Mutating a minibinder against an Actinocorallia anti-sigma regulatory factor

The target, an anti-sigma regulatory factor (Ser/Thr protein kinase) from Actinocorallia: MTVGRWSRMFDGDAAELVNARRFVRDVAAGHEAGALYRAVLAMNEFATNAIQHTVSGLPGGRFVVEVERFDDSIKVGVVDFGALTCPVAADWDDESEDGRGLAMVAKLADKWGVDEVRVGRRVWAVFPDDPEEGAVAGGV

The starting 85-residue minibinder: EEEFNLWDGLFDFIYDFEEENGILSLKKEKYLKFRNAALDAMDKIINAKSGSDEGIYEDKVNRDEYEKVKPELLAALKKIAAELA

Co-folded model of the target and the binder:
């Protein structure tokens, strides 16, 4: 059950990552600490990729951080503007999606995905409130 | 309307404007100038209506906020496009 959604746009500058992390922590503070930590880490990886590999990181570029809270999980996402369309119709080069940051998030997330939005892409991941991840070593 | 995402709605609105007004066919530098100015205007309009610097709280029934923002955003987009001409 969705508790709420929050979003905020940030300048596409690595200096803004501290503010993006604070935003996620503030809006999702009611969740289990491990889930919150993983959500912040994943958002940071998504935003770093947006800054480094898309037009979001060019001068004047931006990215949006989205946080959706459920009763027992957190969904984080980042919208970048790395482009469905370049100003020169067929002349664009998408250097994102090599999977380095996403591979790490895939290990940490319950699920993740990429949605195309009209202005770019949304990369998202879901992190359950699950105290068993800290407690379970497989040996009962 | 339960699954309305305010940003998706506004992104669609900006993209439709870009398509209808020949923005998508501009050179990359001008296209990015328009897009970045449009996103900046959208952010400012939303923040002024929300009254909060902590981000936008998006309820699952947020269609009314979208409709309130659209006329102001359209006016801003027209101004930005005129300045690029």
């Amino acid at each position: 059950m969705t508790v709420g959604r929050w979003s905020r746009m940030f300048d596409g500058d690595a200096a803004e990552l501290v503010n993006a992390r604070r935003f996620v922590r503030d809006v999702a503070a009611g969740h289990e600490a491990g889930a919150l930590y993983r959500a912040v880490l994943a958002m940071n990886e998504f935003a770093t990729n947006a800054i480094q590999h898309t037009v979001s990181g060019l001068p004047g570029g931006r990215f949006v951080v989205e946080v959706e809270r459920f009763d027992d999980s957190i969904k984080v996402g980042v919208v970048d503007f790395g482009a469905l369309t370049c100003p020169v119709a067929a002349d664009w080069d998408d250097e994102s999606e090599d999977g380095r940051g996403l591979a790490m998030v895939a290990k940490l997330a319950d699920k993740w995905g990429v949605d195309e939005v009209r202005v770019g892409r949304r990369v998202w991941a879901v992190f359950p409130d699950d105290p068993e991840e800290g407690a379970v070593a497989g040996g009962v | 309307e339960e699954e309305f995402n305010l940003w998706d709605g506004l992104f669609d609105f900006i993209y439709d404007f870009e398509e209808e007004n020949g923005i998508l066919s501009l050179k990359k530098e001008k296209y990015l100038k328009f897009r970045n100015a449009a996103l900046d205007a959208m952010d400012k309009i939303i923040n002024a209506k929300s009254g909060s610097d902590e981000g936008i709280y998006e309820d699952k029934v947020n269609r009314d906020e979208y409709e309130k923002v659209k006329p102001e955003l359209l006016a801003a987009l027209k101004k930005i496009a005129a300045e690029l001409a």

The site lay across the target's strands, where M9, V64, V79 and V117 formed a hydrophobic patch with the loop residues F81 and V119. Around it sat the target's R5, R62, R118 and R122 and its L58 to G61 loop. The binder met this surface with two helices and their flanking loops. All structures and binding outcomes here were computed, not measured.

1. Under the Y31I, N36T, D40W, E54V variant, interaction with the target was predicted to be disfavoured, so the starting design stayed the baseline. In helix 2, D40 had formed a salt bridge with target R62, and N36 had rested against target G60. Tryptophan cannot supply that charge pair, which may have mattered, but the variant could not be placed reliably enough to check.

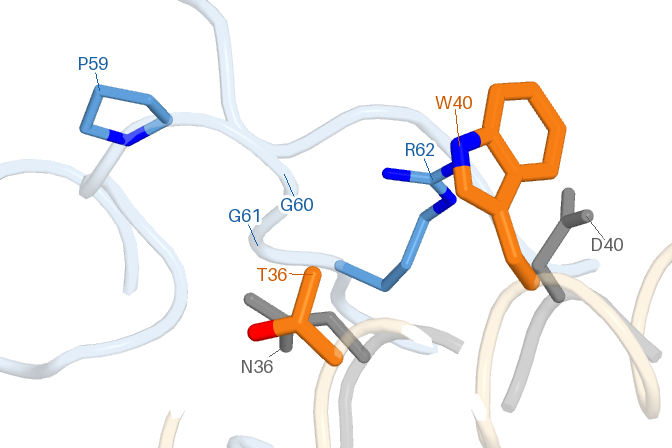
N36T and D40W near target G60 and R62, with old side chains in gray, new ones in orange and target residues in blue. Throughout, dashed lines are the polar contacts of just the one model drawn; some don't hold up in repeat predictions, and the text doesn't count them.

2. When N36F and D59A were introduced, the predicted verdict for binding was essentially no change. The ring at binder position 36 reached beyond target G60 to V55, L58, P59 and G61, while binder loop position 59 made no lasting contact in either form. Broader coverage brought no clear benefit in this pairing, and neither mutation was kept.

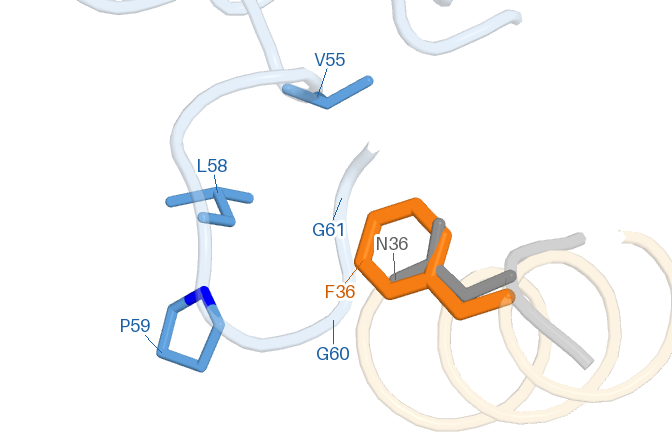
N36F beside target V55 and the L58 to G61 loop.

3. Versus the baseline, E3A, L24F, K27Q and D43E together were predicted to bind worse. Binder loop residue 3 lost its salt bridge to target R5, and positions 24 and 27 stayed off the interface. In helix 2, E43 retained aspartate's contacts with target M9 and R62, but L32 and R35 let go of target V55 and V119. The missing charge or a displaced helix could have been responsible.

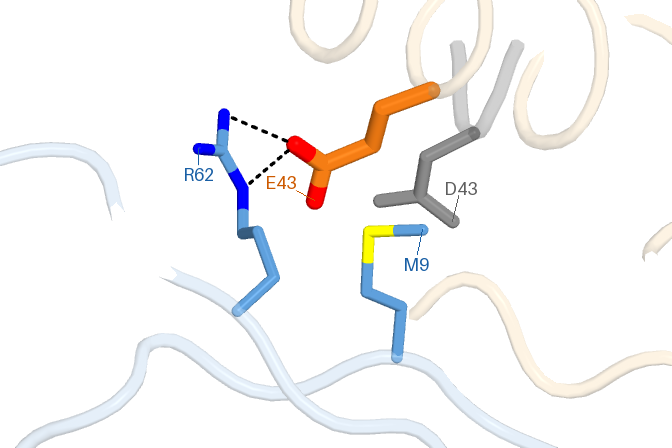
D43E with target M9 and R62.

4. Under the E2W, L24H variant, the modelled interaction was about the same, and the baseline stood. Binder E2 had only grazed target R5, and neither new loop residue found a steady partner. An aromatic side chain presumably offered little without a surface to lie against.

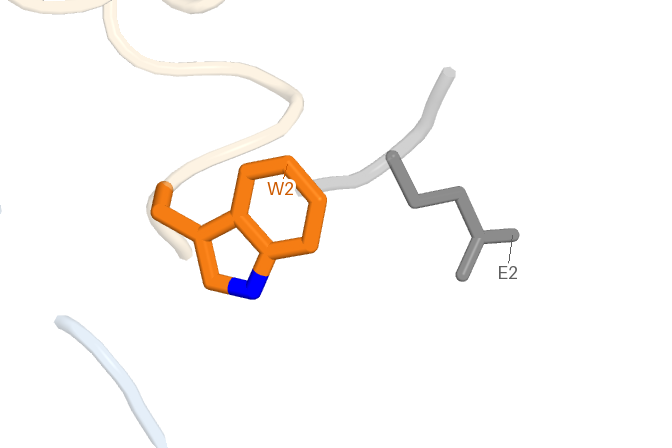
E2W, with the old binder laid onto the new pose and no target residue near enough to draw.

5. With D12Q, R35F and E58T introduced, the computed verdict was impairment. Binder Q12 hydrogen-bonded to target R118 in place of a salt bridge, and binder D16 lost its bridge there too. F35 exchanged a hydrogen bond to the target's V119 backbone for nonpolar contact with F81, L84 and V119. T58 leaned on target W6 without glutamate's bonds to R5 and S7. The added packing apparently did not repay the polar losses.

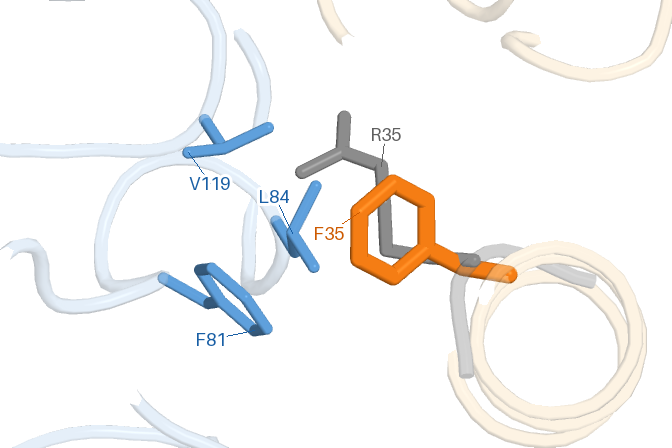
R35F among target F81, L84 and V119.

6. Compared with the baseline, K28R plus D59A was expected to bind worse. In helix 2, position 28 went from brushing target V88 to brushing L84 and T85. Binder A59 gained a backbone hydrogen bond with target R5, and binder I56 settled against target W6. These contacts did not explain the decline.

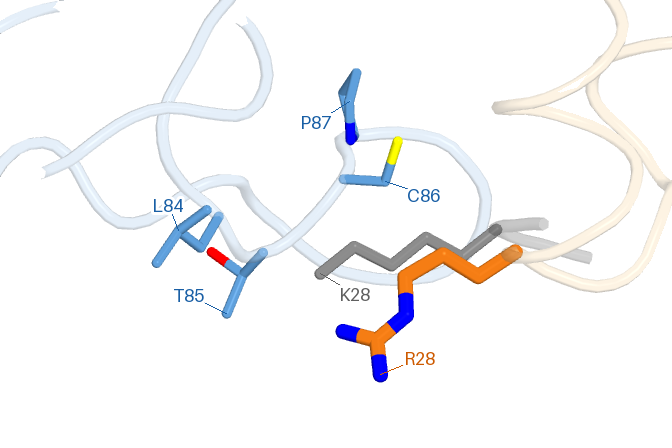
K28R near target L84, T85, C86 and P87.

7. Under the F4E, I56S variant, predicted interaction was disfavoured. Both binder loop positions had made backbone hydrogen bonds, F4 to target R5 and I56 to target S7. Afterwards E4 had no stable contact and S56 lay against target F23, suggesting a looser hold on the strand.

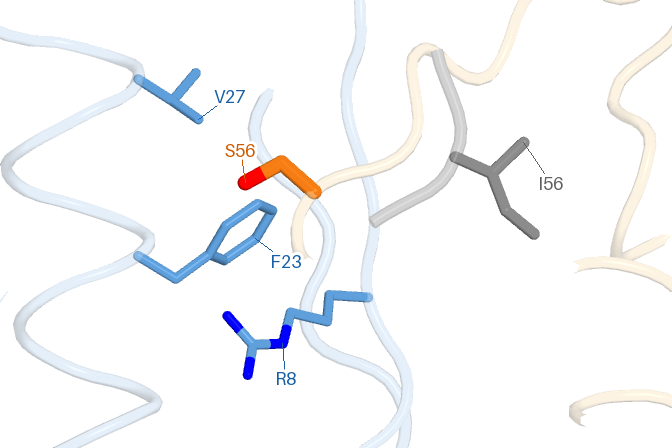
I56S near target R8, F23 and V27, with the old binder laid onto the new pose.

8. When N5D, N36F and E58K went in, the predicted verdict was improvement. Binder D5 turned a glancing loop contact into a salt bridge with target R5, and F36 covered target V55, G60 and G61. K58 traded hydrogen bonds to target R5 and S7 for contact with W6, while binder W7 gained target R8 but lost its hydrogen bond to S7. Since N36F had been part of a neutral pair in variant 2, the new charge pair was a plausible, though unisolated, contributor. All three mutations entered the baseline.

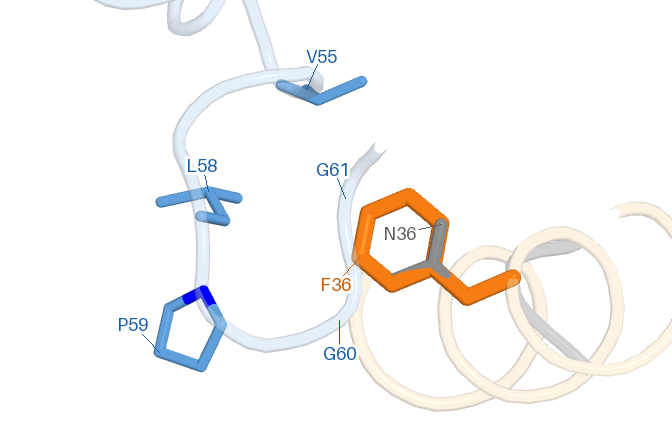
N36F alongside target V55, G60 and G61.

9. Versus this new baseline, E19Q, R35E and F36E were predicted to bind far worse. Binder E19 had made no regular contact, but R35 had bonded to the target's V119 backbone and F36 had covered its V55 and glycine loop. Glutamate can replace neither arginine's hydrogen-bond donors nor a nonpolar ring, a likely explanation, although no dependable bound arrangement emerged.

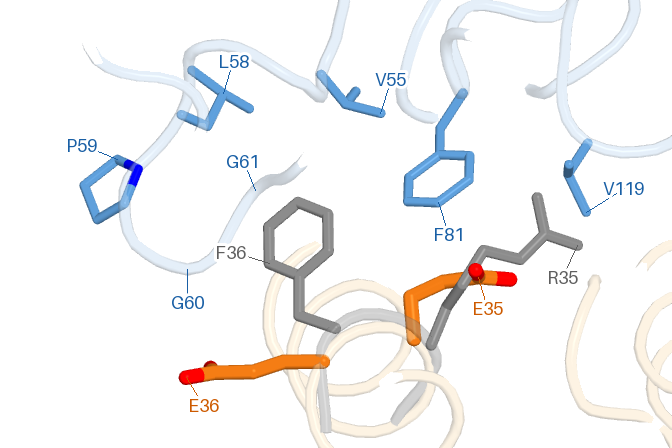
F36E and R35E near target V55, G60, G61, F81 and V119.

10. Under the F11Y, Y15A variant, interaction was predicted to be favoured. In helix 1, Y11 kept phenylalanine's contacts with target F81 and V119 and added V79. The much smaller A15 still touched target R118, which gained a salt bridge from binder E19. Removing the bulky ring may have made room for that pairing, but the mutations were only tried together. Both were carried forward.

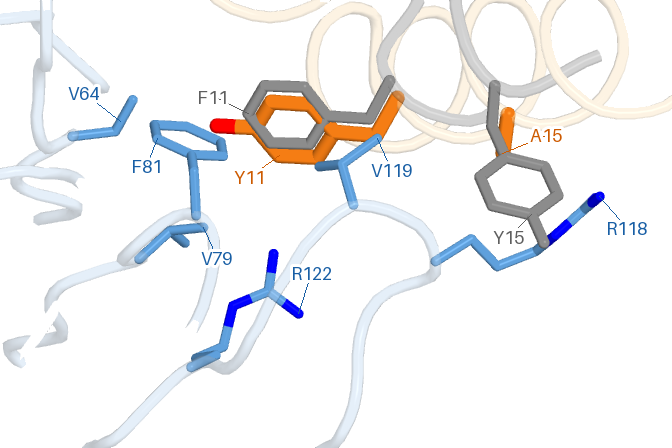
F11Y and Y15A with target V79, F81, R118 and V119.

11. Once W7F, D43I, S52N and K58E were introduced, the computed verdict was severe impairment. The smaller F7 in helix 1 held target S7 and V64 but no longer reached R8 or M9. I43 kept target M9 and forfeited the R62 salt bridge. Binder positions 52 and 58 changed little in their contacts, though nearby D59 lost its hold on target W6 and the S7 backbone. New loop contacts, including binder K60 with target E68, apparently could not compensate.

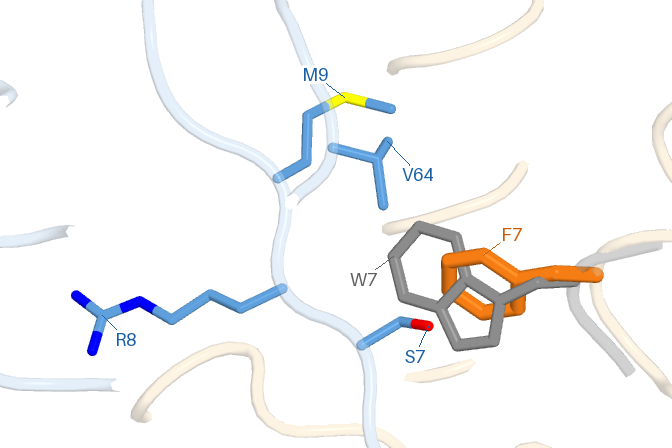
W7F beside target S7, R8, M9 and V64.

12. Against the baseline, E19R, L39Q, D43S and I56W were expected to bind far worse. The mutations removed the acids paired with target R118 and R62, made polar a leucine that had sat on target M9 and F81, and enlarged the loop residue next to target W6. Any of these could have hurt, and the modelled complex was too uncertain to tell which.

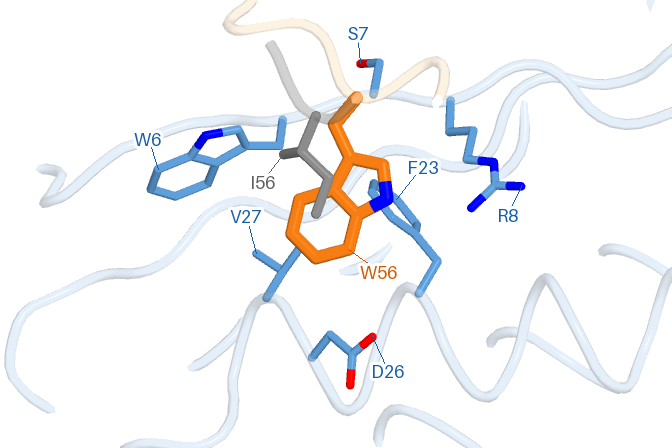
I56W near target W6, S7, R8 and F23.

13. Under the W7Y, F36L, D43Y variant, modelled interaction was strongly disfavoured. Binder Y7 lost target R8, and L36 kept target V55 and L58 but fell short of the glycines. Y43 lay against target M9 and R62 without a salt bridge, and binder L39 slipped off M9. Reduced coverage and the missing charge probably both played a part.

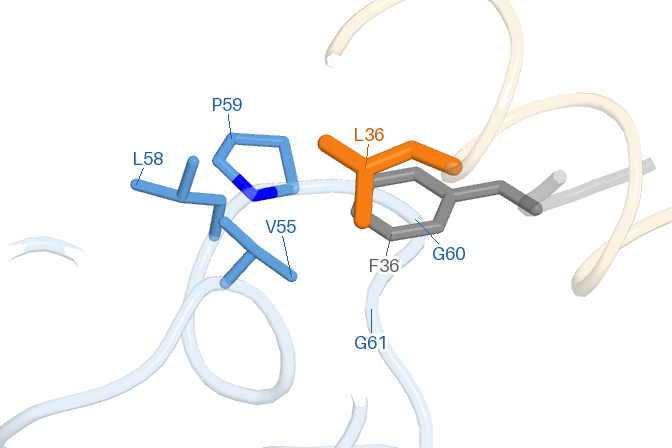
F36L with target V55, L58, G60 and G61.

14. With D8P, E19L, D43I and I56N in place, the predicted verdict was a large impairment. The three binder acids had paired with target R5, R122, R118 and R62, and I56 had touched target W6. Besides erasing those charges, the variant put a proline in helix 1, possibly distorting it. No trustworthy placement was obtained.

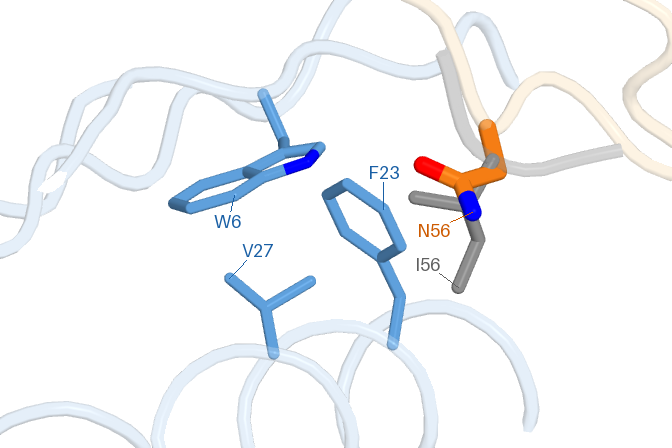
I56N near target W6, F23 and V27, with the variant laid onto the earlier design's pose.

15. Versus the baseline, K28R, Y57F, K58P and K60Y were predicted to bind better. Where binder K28 had skimmed target T85, R28 hydrogen-bonded to the target's L84 backbone. Binder loop position 60, previously unengaged, now laid a tyrosine against target R5 and hydrogen-bonded to E68. F57 and P58 made only light contact, while binder Y11 gained target V117 and I56 gained target F23. K28R had also appeared in the weaker-scoring variant 6, so any benefit from it seemed to depend on context. All four were kept.

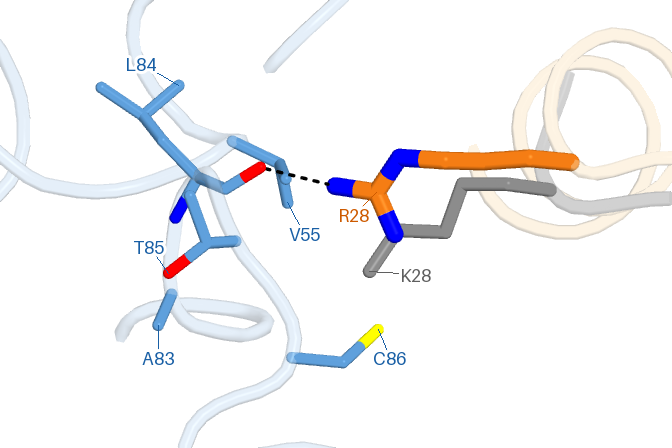
K28R beside target A83, L84 and T85.

16. Under the D5G, L39F, D43I variant, interaction was predicted to be heavily disfavoured. Binder G5 and I43 gave up the salt bridges to target R5 and R62, although binder D8 picked up R5. F39 added target V119 to M9 and F81, but binder Y11 lost target F81 and V117, and D12 stopped resting on target R118. Crowding by the larger ring may have compounded the loss of charge.

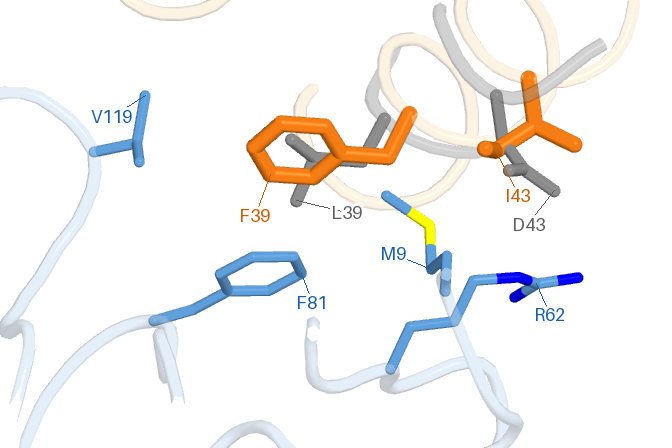
L39F and D43I with target M9, R62, F81 and V119.

The best design was variant 15, predicted to bind far better than the start. It carried N5D, F11Y, Y15A, K28R, N36F, Y57F, E58P and K60Y.

Its sequence: EEEFDLWDGLYDFIADFEEENGILSLKREKYLKFRFAALDAMDKIINAKSGSDEGIFPDYVNRDEYEKVKPELLAALKKIAAELA

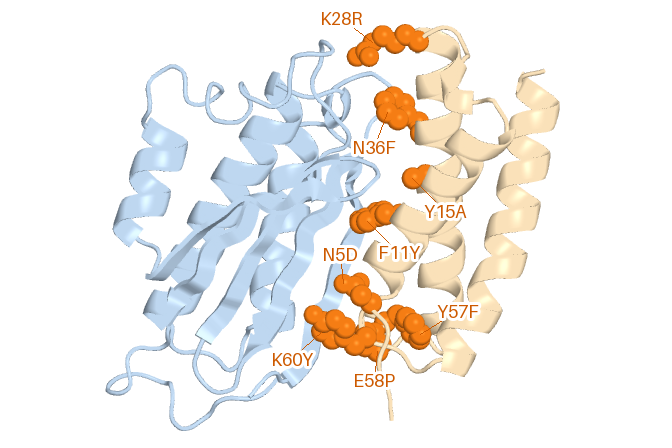
The whole final complex, with the target in pale blue, the binder in pale orange and side chains that differ from the start as orange spheres.

Overall, the predictions favoured a hydrophobic centre ringed by acids. The centre used binder W7 over target M9 and V64, Y11 over target V79, F81, V117 and V119, L39 on target M9 and F81, and F36 across target V55 and the glycine loop. Around it, binder D5 and D59 paired with target R5, D8 with R122, D16 and E19 with R118, and D40 and D43 with R62. The preferred design also had a small residue at binder position 15, arginines at 28 and 35 bonding to the target's backbone, and loop contacts from I56 and Y60.

The predictions argued against shrinking binder W7, putting acids at 35 and 36, or stripping away the acids that faced target arginines. Every variant that replaced binder D43 had weaker predicted binding, even with glutamate. Because mutations always came in groups, these preferences remained inferences from combinations.